Engineer: The target is CLUMA_CG000664, isoform A, from Clunio marinus, possibly just one domain of it: MATPITPDDWKKIELIKIIEKYDVLYRRDKIKEIREKNEAWQMVLAEYRLIDEETDEESCRRLWRIIRGQFVASQPKVYTLAPYLKFLLVSIVPI

The starting design is a nanobody, numbered sequentially rather than by an antibody scheme: EVQLVESGGGVVQPGGSLRLSCVASRITSRRLAIAWYRQTPGNQRDWLATILFLGTELYADSVKGRFTVSRDNAKNTVYLQMNSLRPEDTALYYCRDMKTDYWGQGTLVTVSS

Here is the predicted structure of the unmutated complex.
């Protein structure tokens, strides 16, 4: 049984929701140009600064790596934020 | 500093409904992130529901399916819709601004026959 969502998790959920909009950051089925990825991170940063005005791109990327790492390390256990990360489980590959 | 004013509390029979409002002023963001809590005498404030900056709604297990949080950004207002009310929902209800951690003064909800 997953632990309950706490206030410490709320900023993570906000970042997850922003990143979900930019599939170049997580989709595995295409060769991705570095320019496209960099542009997506700039858009993520711009939106996340509405929540955390003093953040920077490095901090956002690091937080995302932590979230993904926690998700992977939790398997097969249920991860508290897993309901918000279902888009990572969807793959266009096997098509 | 942000100011929060709760309203909409009152006396209602079991099974009834109420809609609480949390109106914010002096805010520095275009969007409100608001958490709802309630408190009974002698106890700590219990978290109920939160609406985050981007609109994500979070609920405590104790109120899922009965309470709904929503927001009207044009009015700087967050609502808590409370359905199927029970005597144990009787409490003082507060909203909390998640950016500043500032609290409102509270609105009393009484559920009794």
């Amino acid at each position: 049984m997953a632990t309950p969502i706490t206030p410490d998790d709320w900023k993570k959920i906000e970042l997850i929701k922003i990143i979900e909009k930019y599939d170049v950051l997580y989709r595995r089925d295409k060769i991705k140009e570095i320019r496209e990825k960099n542009e997506a991170w700039q858009m993520v940063l711009a939106e996340y600064r509405l929540i955390d005005e003093e953040t920077d791109e490095e901090s956002c990327r690091r937080l995302w790596r932590i979230i993904r790492g926690q998700f992977v390390a939790s398997q097969p256990k249920v991860y508290t934020l897993a309901p918000y990360l279902k888009f990572l489980l969807v793959s266009i590959v096997p098509i | 500093e942000v100011q929060l004013v709760e309203s909409g509390g009152g006396v209602v029979q079991p099974g009834g409904s109420l809609r609480l409002s949390c109106v914010a002023s002096r805010i520095t963001s275009r969007r409100l992130a608001i958490a709802w809590y309630r408190q009974t005498p002698g106890n700590q404030r219990d978290w109920l529901a939160t609406i985050l900056f981007l609109g994500t709604e979070l609920y405590a297990d104790s109120v899922k399916g009965r309470f709904t949080v929503s927001r009207d950004n044009a009015k700087n207002t967050v609502y808590l819709q409370m359905n199927s009310l029970r005597p144990e929902d009787t409490a003082l209800y507060y909203c909390r601004d998640m950016k500043t951690d500032y609290w409102g003064q509270g609105t009393l909800v009484t559920v009794s026959s």

How does it sit?

Analyst: All structures and binding effects here are model predictions, with no assay behind them. The binder's Ala35, Trp47, Thr50, Leu52, Leu58 and Met98 gather around Trp10 on a target helix. In CDR2, the backbones of Phe53 and Leu54 hydrogen-bond to target Glu14. Each variant is compared with the template, the best design so far.

Engineer: Before I order the binder substitution Leu54 to Lys, does it hurt binding?

Analyst: Yes, predicted binding suffers badly. Leu54 packs against target Glu14, Ile18 and Ile51, while the lysine variant finds no reliable pose. Despite the nearby glutamate, this spot seems to prefer a nonpolar side chain.

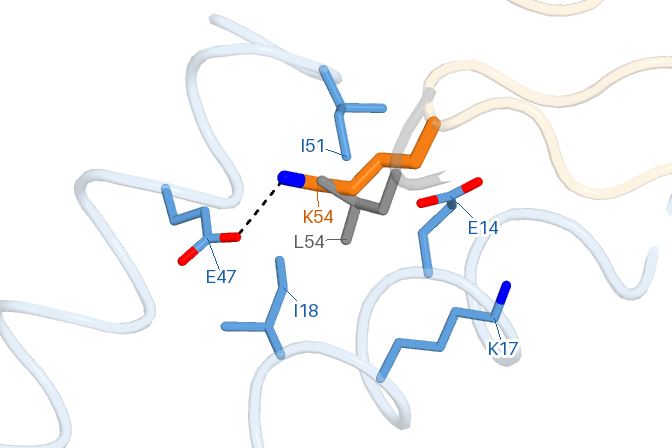
Leu54 to Lys near target Glu14, Ile18 and Ile51, with the old side chain gray, the new one orange and target residues blue. Dashes in these pictures mark polar contacts in a single prediction; the text goes by what most predictions agree on, which may be fewer bonds.

Engineer: Do Arg30 to Leu, Leu52 to Tyr and Phe53 to Trp together do anything?

Analyst: Yes, they sharply weaken predicted binding, leaving no convincing pose. Arg30 only grazes the target, but Leu52 lies against target Trp10, Ile13 and Glu14, and Phe53 against Glu14 and Ile51. Larger rings may crowd that surface, though the three effects can't be separated.

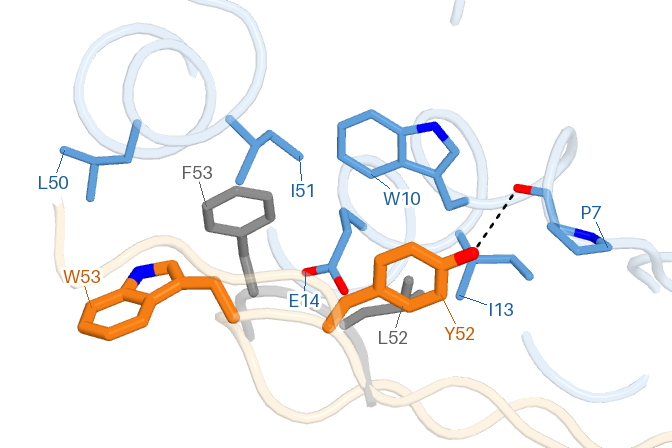
Leu52 to Tyr and Phe53 to Trp near target Trp10, Ile13, Glu14 and Ile51.

Engineer: Does Leu58 to Val make this a weaker binder?

Analyst: Not weaker, about equivalent in the prediction. Leucine in this CDR2 position touches target Ile5, Trp10 and Ile13. The shorter valine keeps only Ile5, so the other contacts appear dispensable here. The template stays.

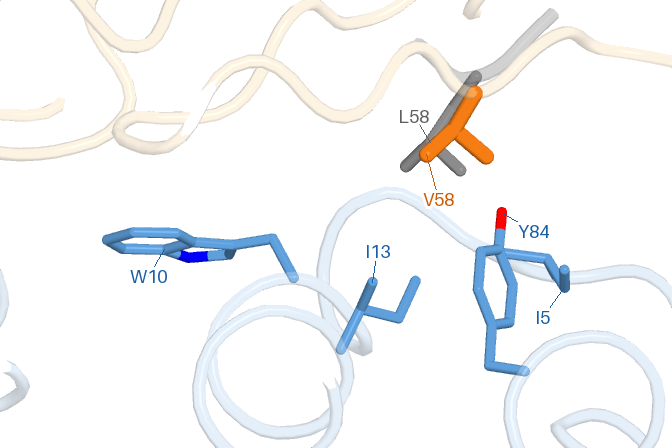
Leu58 to Val near target Ile5, Trp10 and Ile13.

Engineer: Would Leu54 to Arg hurt?

Analyst: Yes, predicted binding suffers, though less than with lysine. No dependable pose replaces the leucine's packing, again suggesting that a long, charged side chain suits target Ile18 and Ile51 poorly.

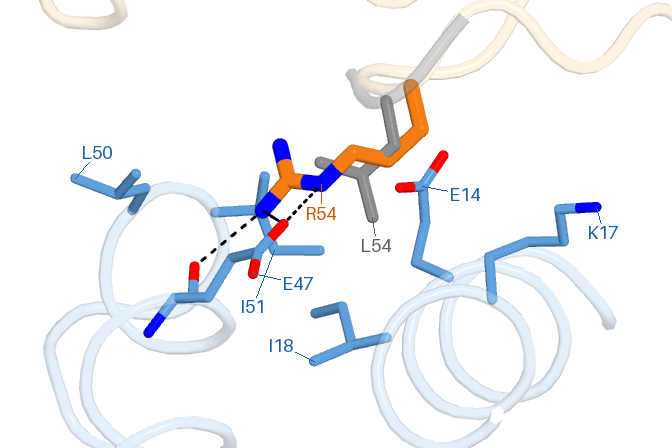
Leu54 to Arg near target Glu14, Ile18 and Ile51.

Engineer: Do Thr56 to Glu, Leu58 to Trp and Met98 to Thr change anything?

Analyst: Yes, expected binding falls steeply, and the placement becomes uncertain. Thr56 only skims the target, whereas Leu58 and CDR3's Met98 both touch target Trp10. Crowding at 58, lost packing at 98 or the new charge could each contribute.

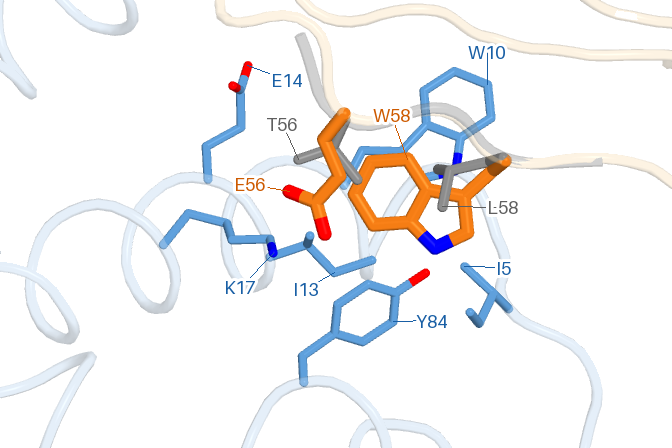
Leu58 to Trp and Thr56 to Glu, overlaid on the earlier pose, near target Trp10, Ile13 and Lys17.

Engineer: Is the binder weaker with Phe53 to Ile?

Analyst: It's predicted to be stronger, in fact, and becomes the template. Isoleucine keeps the backbone hydrogen bond to target Glu14 and the contact with Ile51, and trades packing on Glu14 for Trp10. The pose shifts: binder Trp47, Leu58 and Lys99 gain target Ile5, Tyr84 and Trp10 respectively, while Thr50 and Leu58 leave Trp10. A compact, branched side chain may fit this space better than a ring.

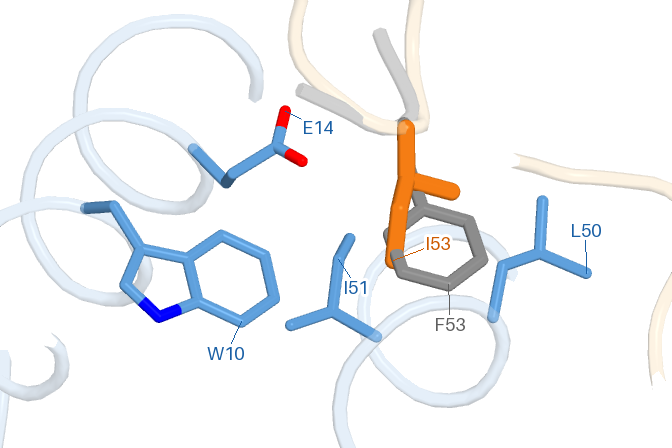
Phe53 to Ile near target Trp10, Glu14 and Ile51.

Engineer: Before I order Leu52 to Tyr alone, does it hurt?

Analyst: Yes, severely, according to the model, which finds no settled pose. Leucine's place against target Trp10, Ile13 and Glu14 probably cannot accommodate the larger ring.

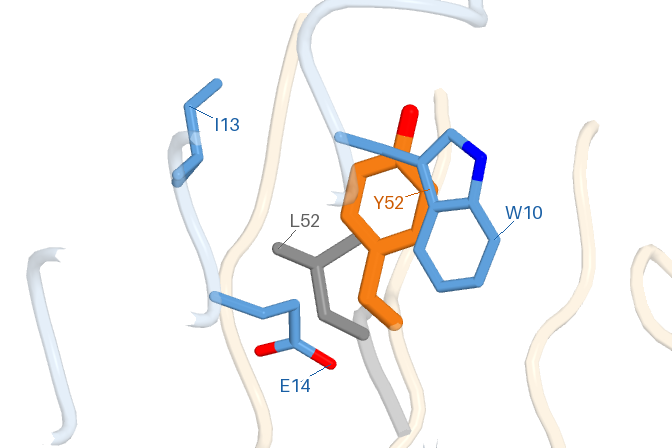
Leu52 to Tyr near target Trp10, Ile13 and Glu14.

Engineer: Does Thr50 to Asp do anything?

Analyst: Yes, it weakens predicted binding. This CDR2 threonine now has no steady contact. Aspartate merely brushes target Ile5, and the framework's Trp47 loses its packing on that residue. The likely cost is a charge without a partner.

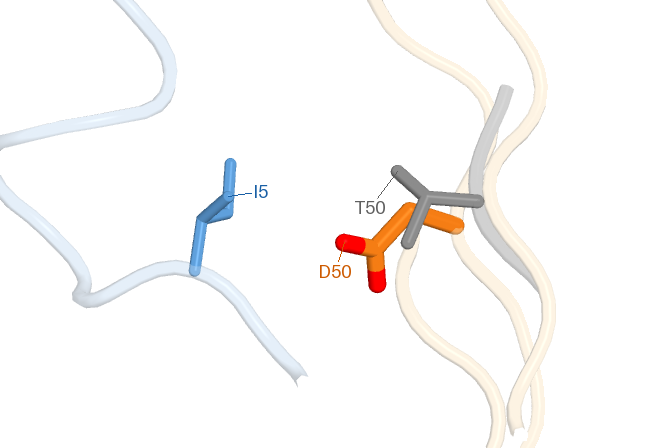
Thr50 to Asp near target Ile5.

Engineer: Do Arg31 to Ile, Ala33 to Pro and Met98 to Leu make a weaker binder?

Analyst: No, a stronger one in the model, and all three enter the template. In CDR1, position 31 gives up target Leu50, while proline keeps alanine's contact with Trp10. Leu98 holds target Trp10 and adds Pro7. That extra nonpolar packing may help, but no substitution can be credited individually.

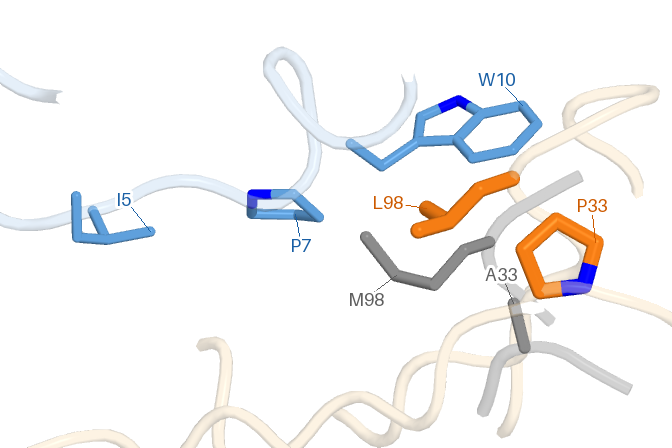
Met98 to Leu and Ala33 to Pro near target Ile5, Pro7 and Trp10.

Engineer: Would Leu52 to Arg, Leu54 to Met and Leu58 to Glu hurt?

Analyst: Yes, predicted binding suffers greatly, with no trustworthy pose. These leucines cover target residues including Trp10, Ile13, Ile18, Ile51 and Tyr84. Two charges on that largely nonpolar surface are a plausible cause, and methionine's share is unknown.

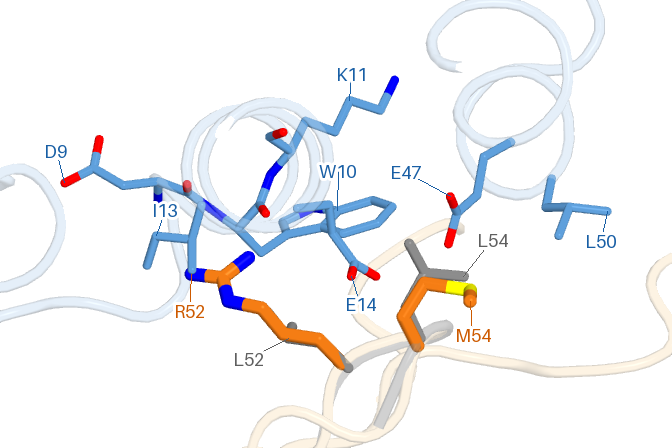
Leu54 to Met and Leu52 to Arg, overlaid on the earlier pose, near target Trp10, Ile13 and Glu14.

Engineer: Does Thr50 to Asp do anything on this template?

Analyst: Yes, it lowers expected binding. Threonine grazes target Pro7, aspartate makes no lasting contact, and binder Trp47 loses Pro7. The acid still seems to lack a partner.

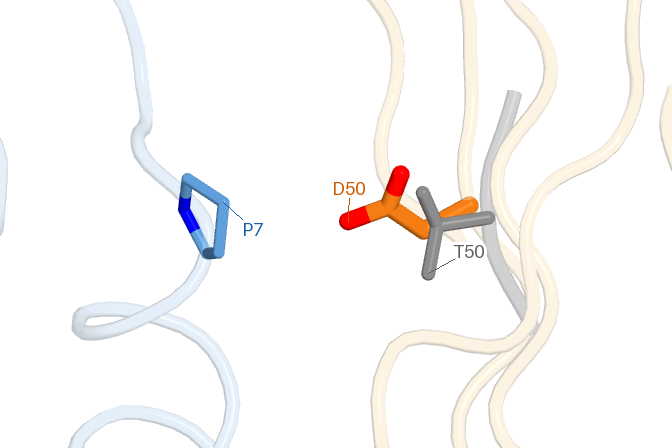
Thr50 to Asp near target Pro7.

Engineer: Is the binder weaker with Ala35 to Ile, Leu52 to Tyr and Lys99 to Glu?

Analyst: Yes, far weaker in the prediction, with no clear pose. Ala35 just reaches target Pro7, and Leu52 and Lys99 rest on Trp10. Tyrosine at 52 is damaging alone, so this says little about the other two.

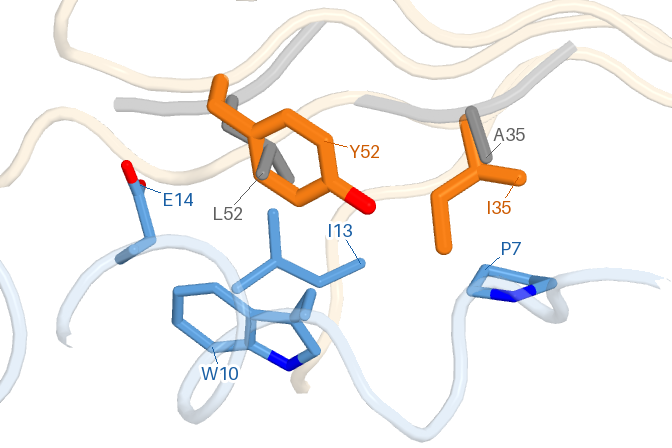
Leu52 to Tyr and Ala35 to Ile, overlaid on the earlier pose, near target Pro7, Trp10 and Ile13.

Engineer: Before I order Ser29 to Asn, Leu58 to Val and Lys99 to Arg, do they hurt?

Analyst: No, they're predicted to help, and all join the template. Position 29 makes no steady contact either way. Val58 keeps target Tyr84 and swaps Ile13 for Ile5. Arg99 stays on target Trp10, though near the like charge of Lys11. The pose shifts, with binder Leu52 leaving Trp10 and Trp47 moving from Pro7 onto target Ala2, Thr3 and Pro4. That hold on the target's N-terminal loop may explain the gain, which belongs to the whole set.

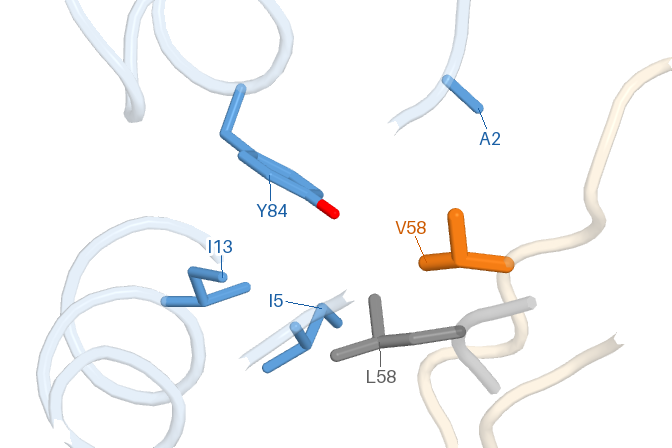
Leu58 to Val near target Ile5, Ile13 and Tyr84.

Engineer: Do Leu52 to Ile, Leu54 to Ile and Leu98 to Trp have any effect?

Analyst: Yes, they greatly weaken predicted binding, and no firm pose emerges. The CDR2 leucines line target Ile13, Glu14 and Ile18, while Leu98 fits against Ile5, Pro7 and Trp10. All three replacements are nonpolar, so shape probably matters at one or more of these positions.

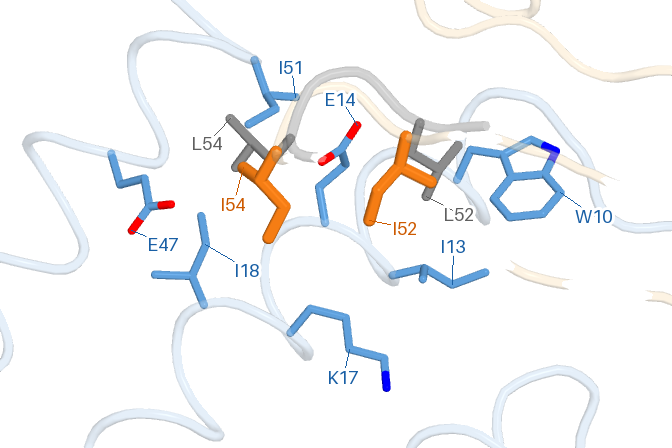
Leu54 to Ile and Leu52 to Ile near target Ile13, Glu14, Ile18 and Ile51.

Engineer: Does Leu98 to Thr make a weaker binder?

Analyst: Yes, much weaker, as modelled. Threonine still touches target Trp10, but loses the backbone hydrogen bond to it and the packing on Ile5 and Pro7. The pose shifts: binder Trp47, Thr50 and Leu52 move onto Trp10, Pro33 leaves it, and Trp47 releases Ala2 and Thr3. Leucine's nonpolar reach seems to anchor the template's arrangement.

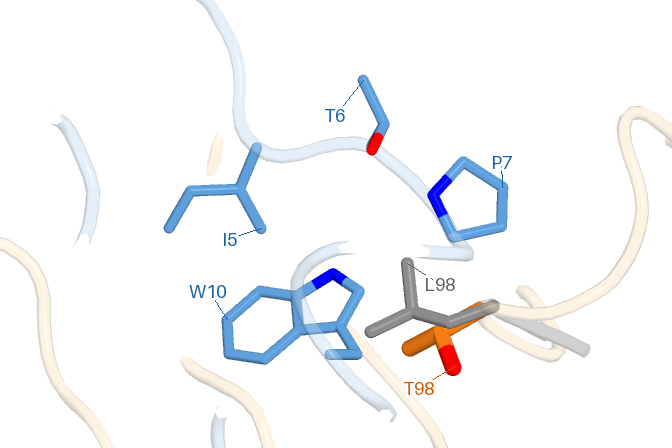
Leu98 to Thr near target Ile5, Pro7 and Trp10.

Engineer: Would Thr50 to Asp hurt on the current template?

Analyst: No, it actually helps predicted binding, and is carried forward. Thr50 now packs on target Ile5. Aspartate keeps that contact and hydrogen-bonds to Ile5's backbone. Elsewhere, binder Arg30 gains a salt bridge with target Glu53, and Val58 loses Tyr84. The shifted pose apparently offers the acid a partner it lacked before.

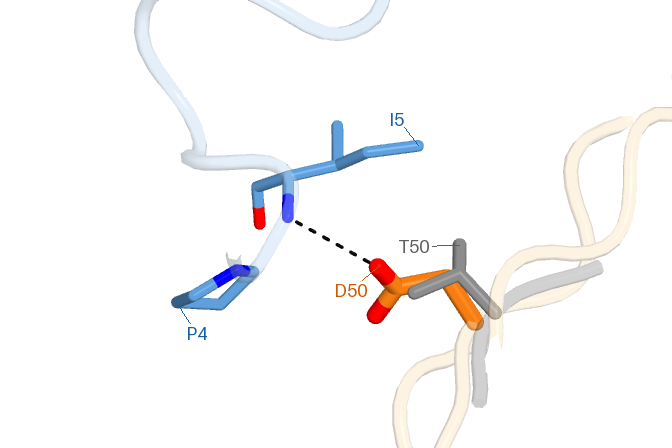
Thr50 to Asp near target Pro4 and Ile5.

Engineer: Do Pro33 to Phe, Val58 to Phe and Arg96 to Met do anything?

Analyst: Yes, computed binding drops sharply, without a credible pose. The original residues rest on target Trp10, Ile5 and Pro7 respectively. Two added rings could overfill the interface, but losing the arginine may also matter.

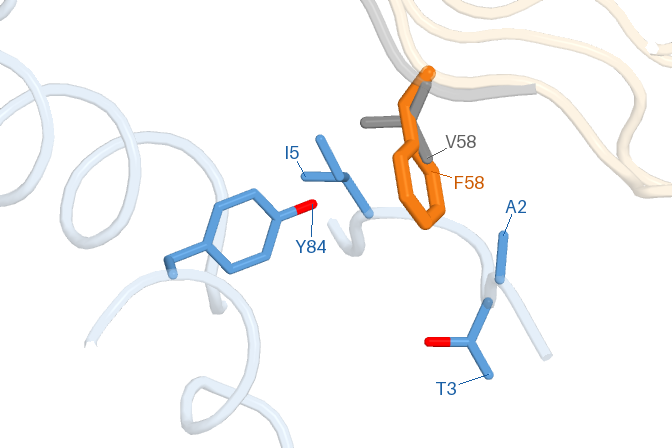
Val58 to Phe, overlaid on the earlier pose, near target Ala2, Thr3, Ile5 and Tyr84.

Engineer: Is the binder weaker with Val58 to Ile?

Analyst: Yes, far weaker in the model. Isoleucine keeps target Ile5 and adds Ile13 and Tyr84. However, binder Asp50 loses its hydrogen bond to Ile5, Leu52 loses Ile5, and Trp47 loses Thr3. One extra carbon seems enough to disturb the hold on the loop.

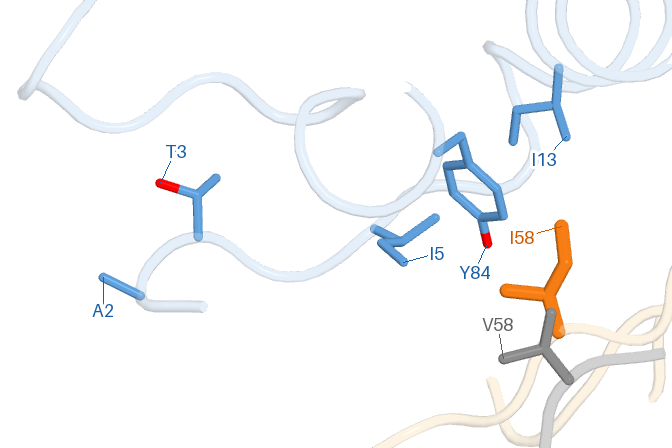
Val58 to Ile near target Thr3, Ile5, Ile13 and Tyr84.

Engineer: Before I order Leu52 to Lys, does it hurt?

Analyst: Yes, predicted binding suffers heavily, and the pose is unresolved. Leucine packs against target Ile5, Ile13 and Glu14. Any attraction to the glutamate probably fails to repay putting a charge beside two isoleucines.

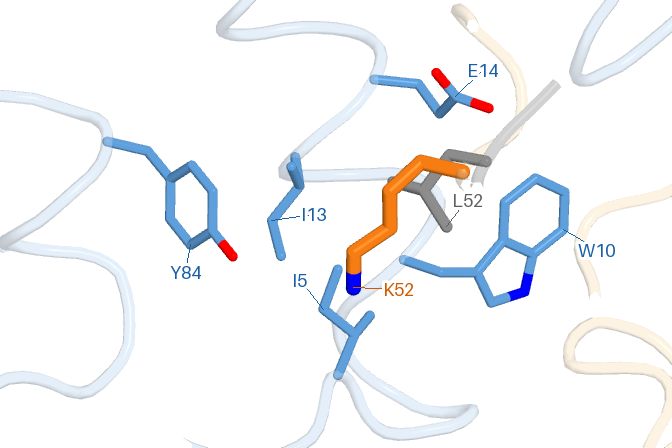
Leu52 to Lys, overlaid on the earlier pose, near target Ile5, Ile13 and Glu14.

Engineer: Which design comes out best?

Analyst: The template carrying Ser29 to Asn, Arg31 to Ile, Ala33 to Pro, Thr50 to Asp, Phe53 to Ile, Leu58 to Val, Met98 to Leu and Lys99 to Arg. It is predicted to bind far better than the start, with a confidently modelled interface: EVQLVESGGGVVQPGGSLRLSCVASRITNRILPIAWYRQTPGNQRDWLADILILGTEVYADSVKGRFTVSRDNAKNTVYLQMNSLRPEDTALYYCRDLRTDYWGQGTLVTVSS

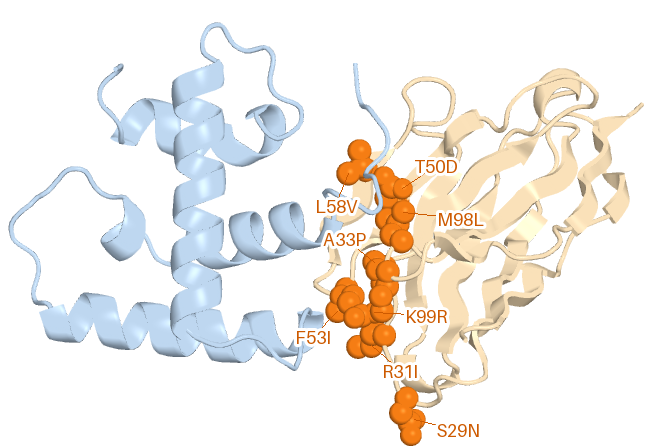
The final complex, with the target pale blue, the binder pale orange and side chains that differ from the start as orange spheres.

Engineer: What does this target want from a binder?

Analyst: The predictions favor closely fitted, mostly nonpolar packing around target Trp10 and the loop before it. Binder Pro33, Ile53, Leu98 and Arg99 surround Trp10, with Leu98 also reaching Ile5 and Pro7. Trp47 covers target Ala2 to Pro4, and Arg96 and Asp101 flank Pro7. Leucines suit 52 and 54, against the target's isoleucines, while the backbones of 53 and 54 hydrogen-bond to its Glu14.

Charge is favored where it has a well-placed partner. Binder Arg30 meets target Glu53, and aspartate at 50 helps only in the pose where it reaches the backbone of target Ile5. That arrangement favors a small valine at 58.

The predictions argue against tyrosine or lysine at 52, positive charge at 54, threonine at 98 and, once Asp50 is bonded, even the slight enlargement to isoleucine at 58.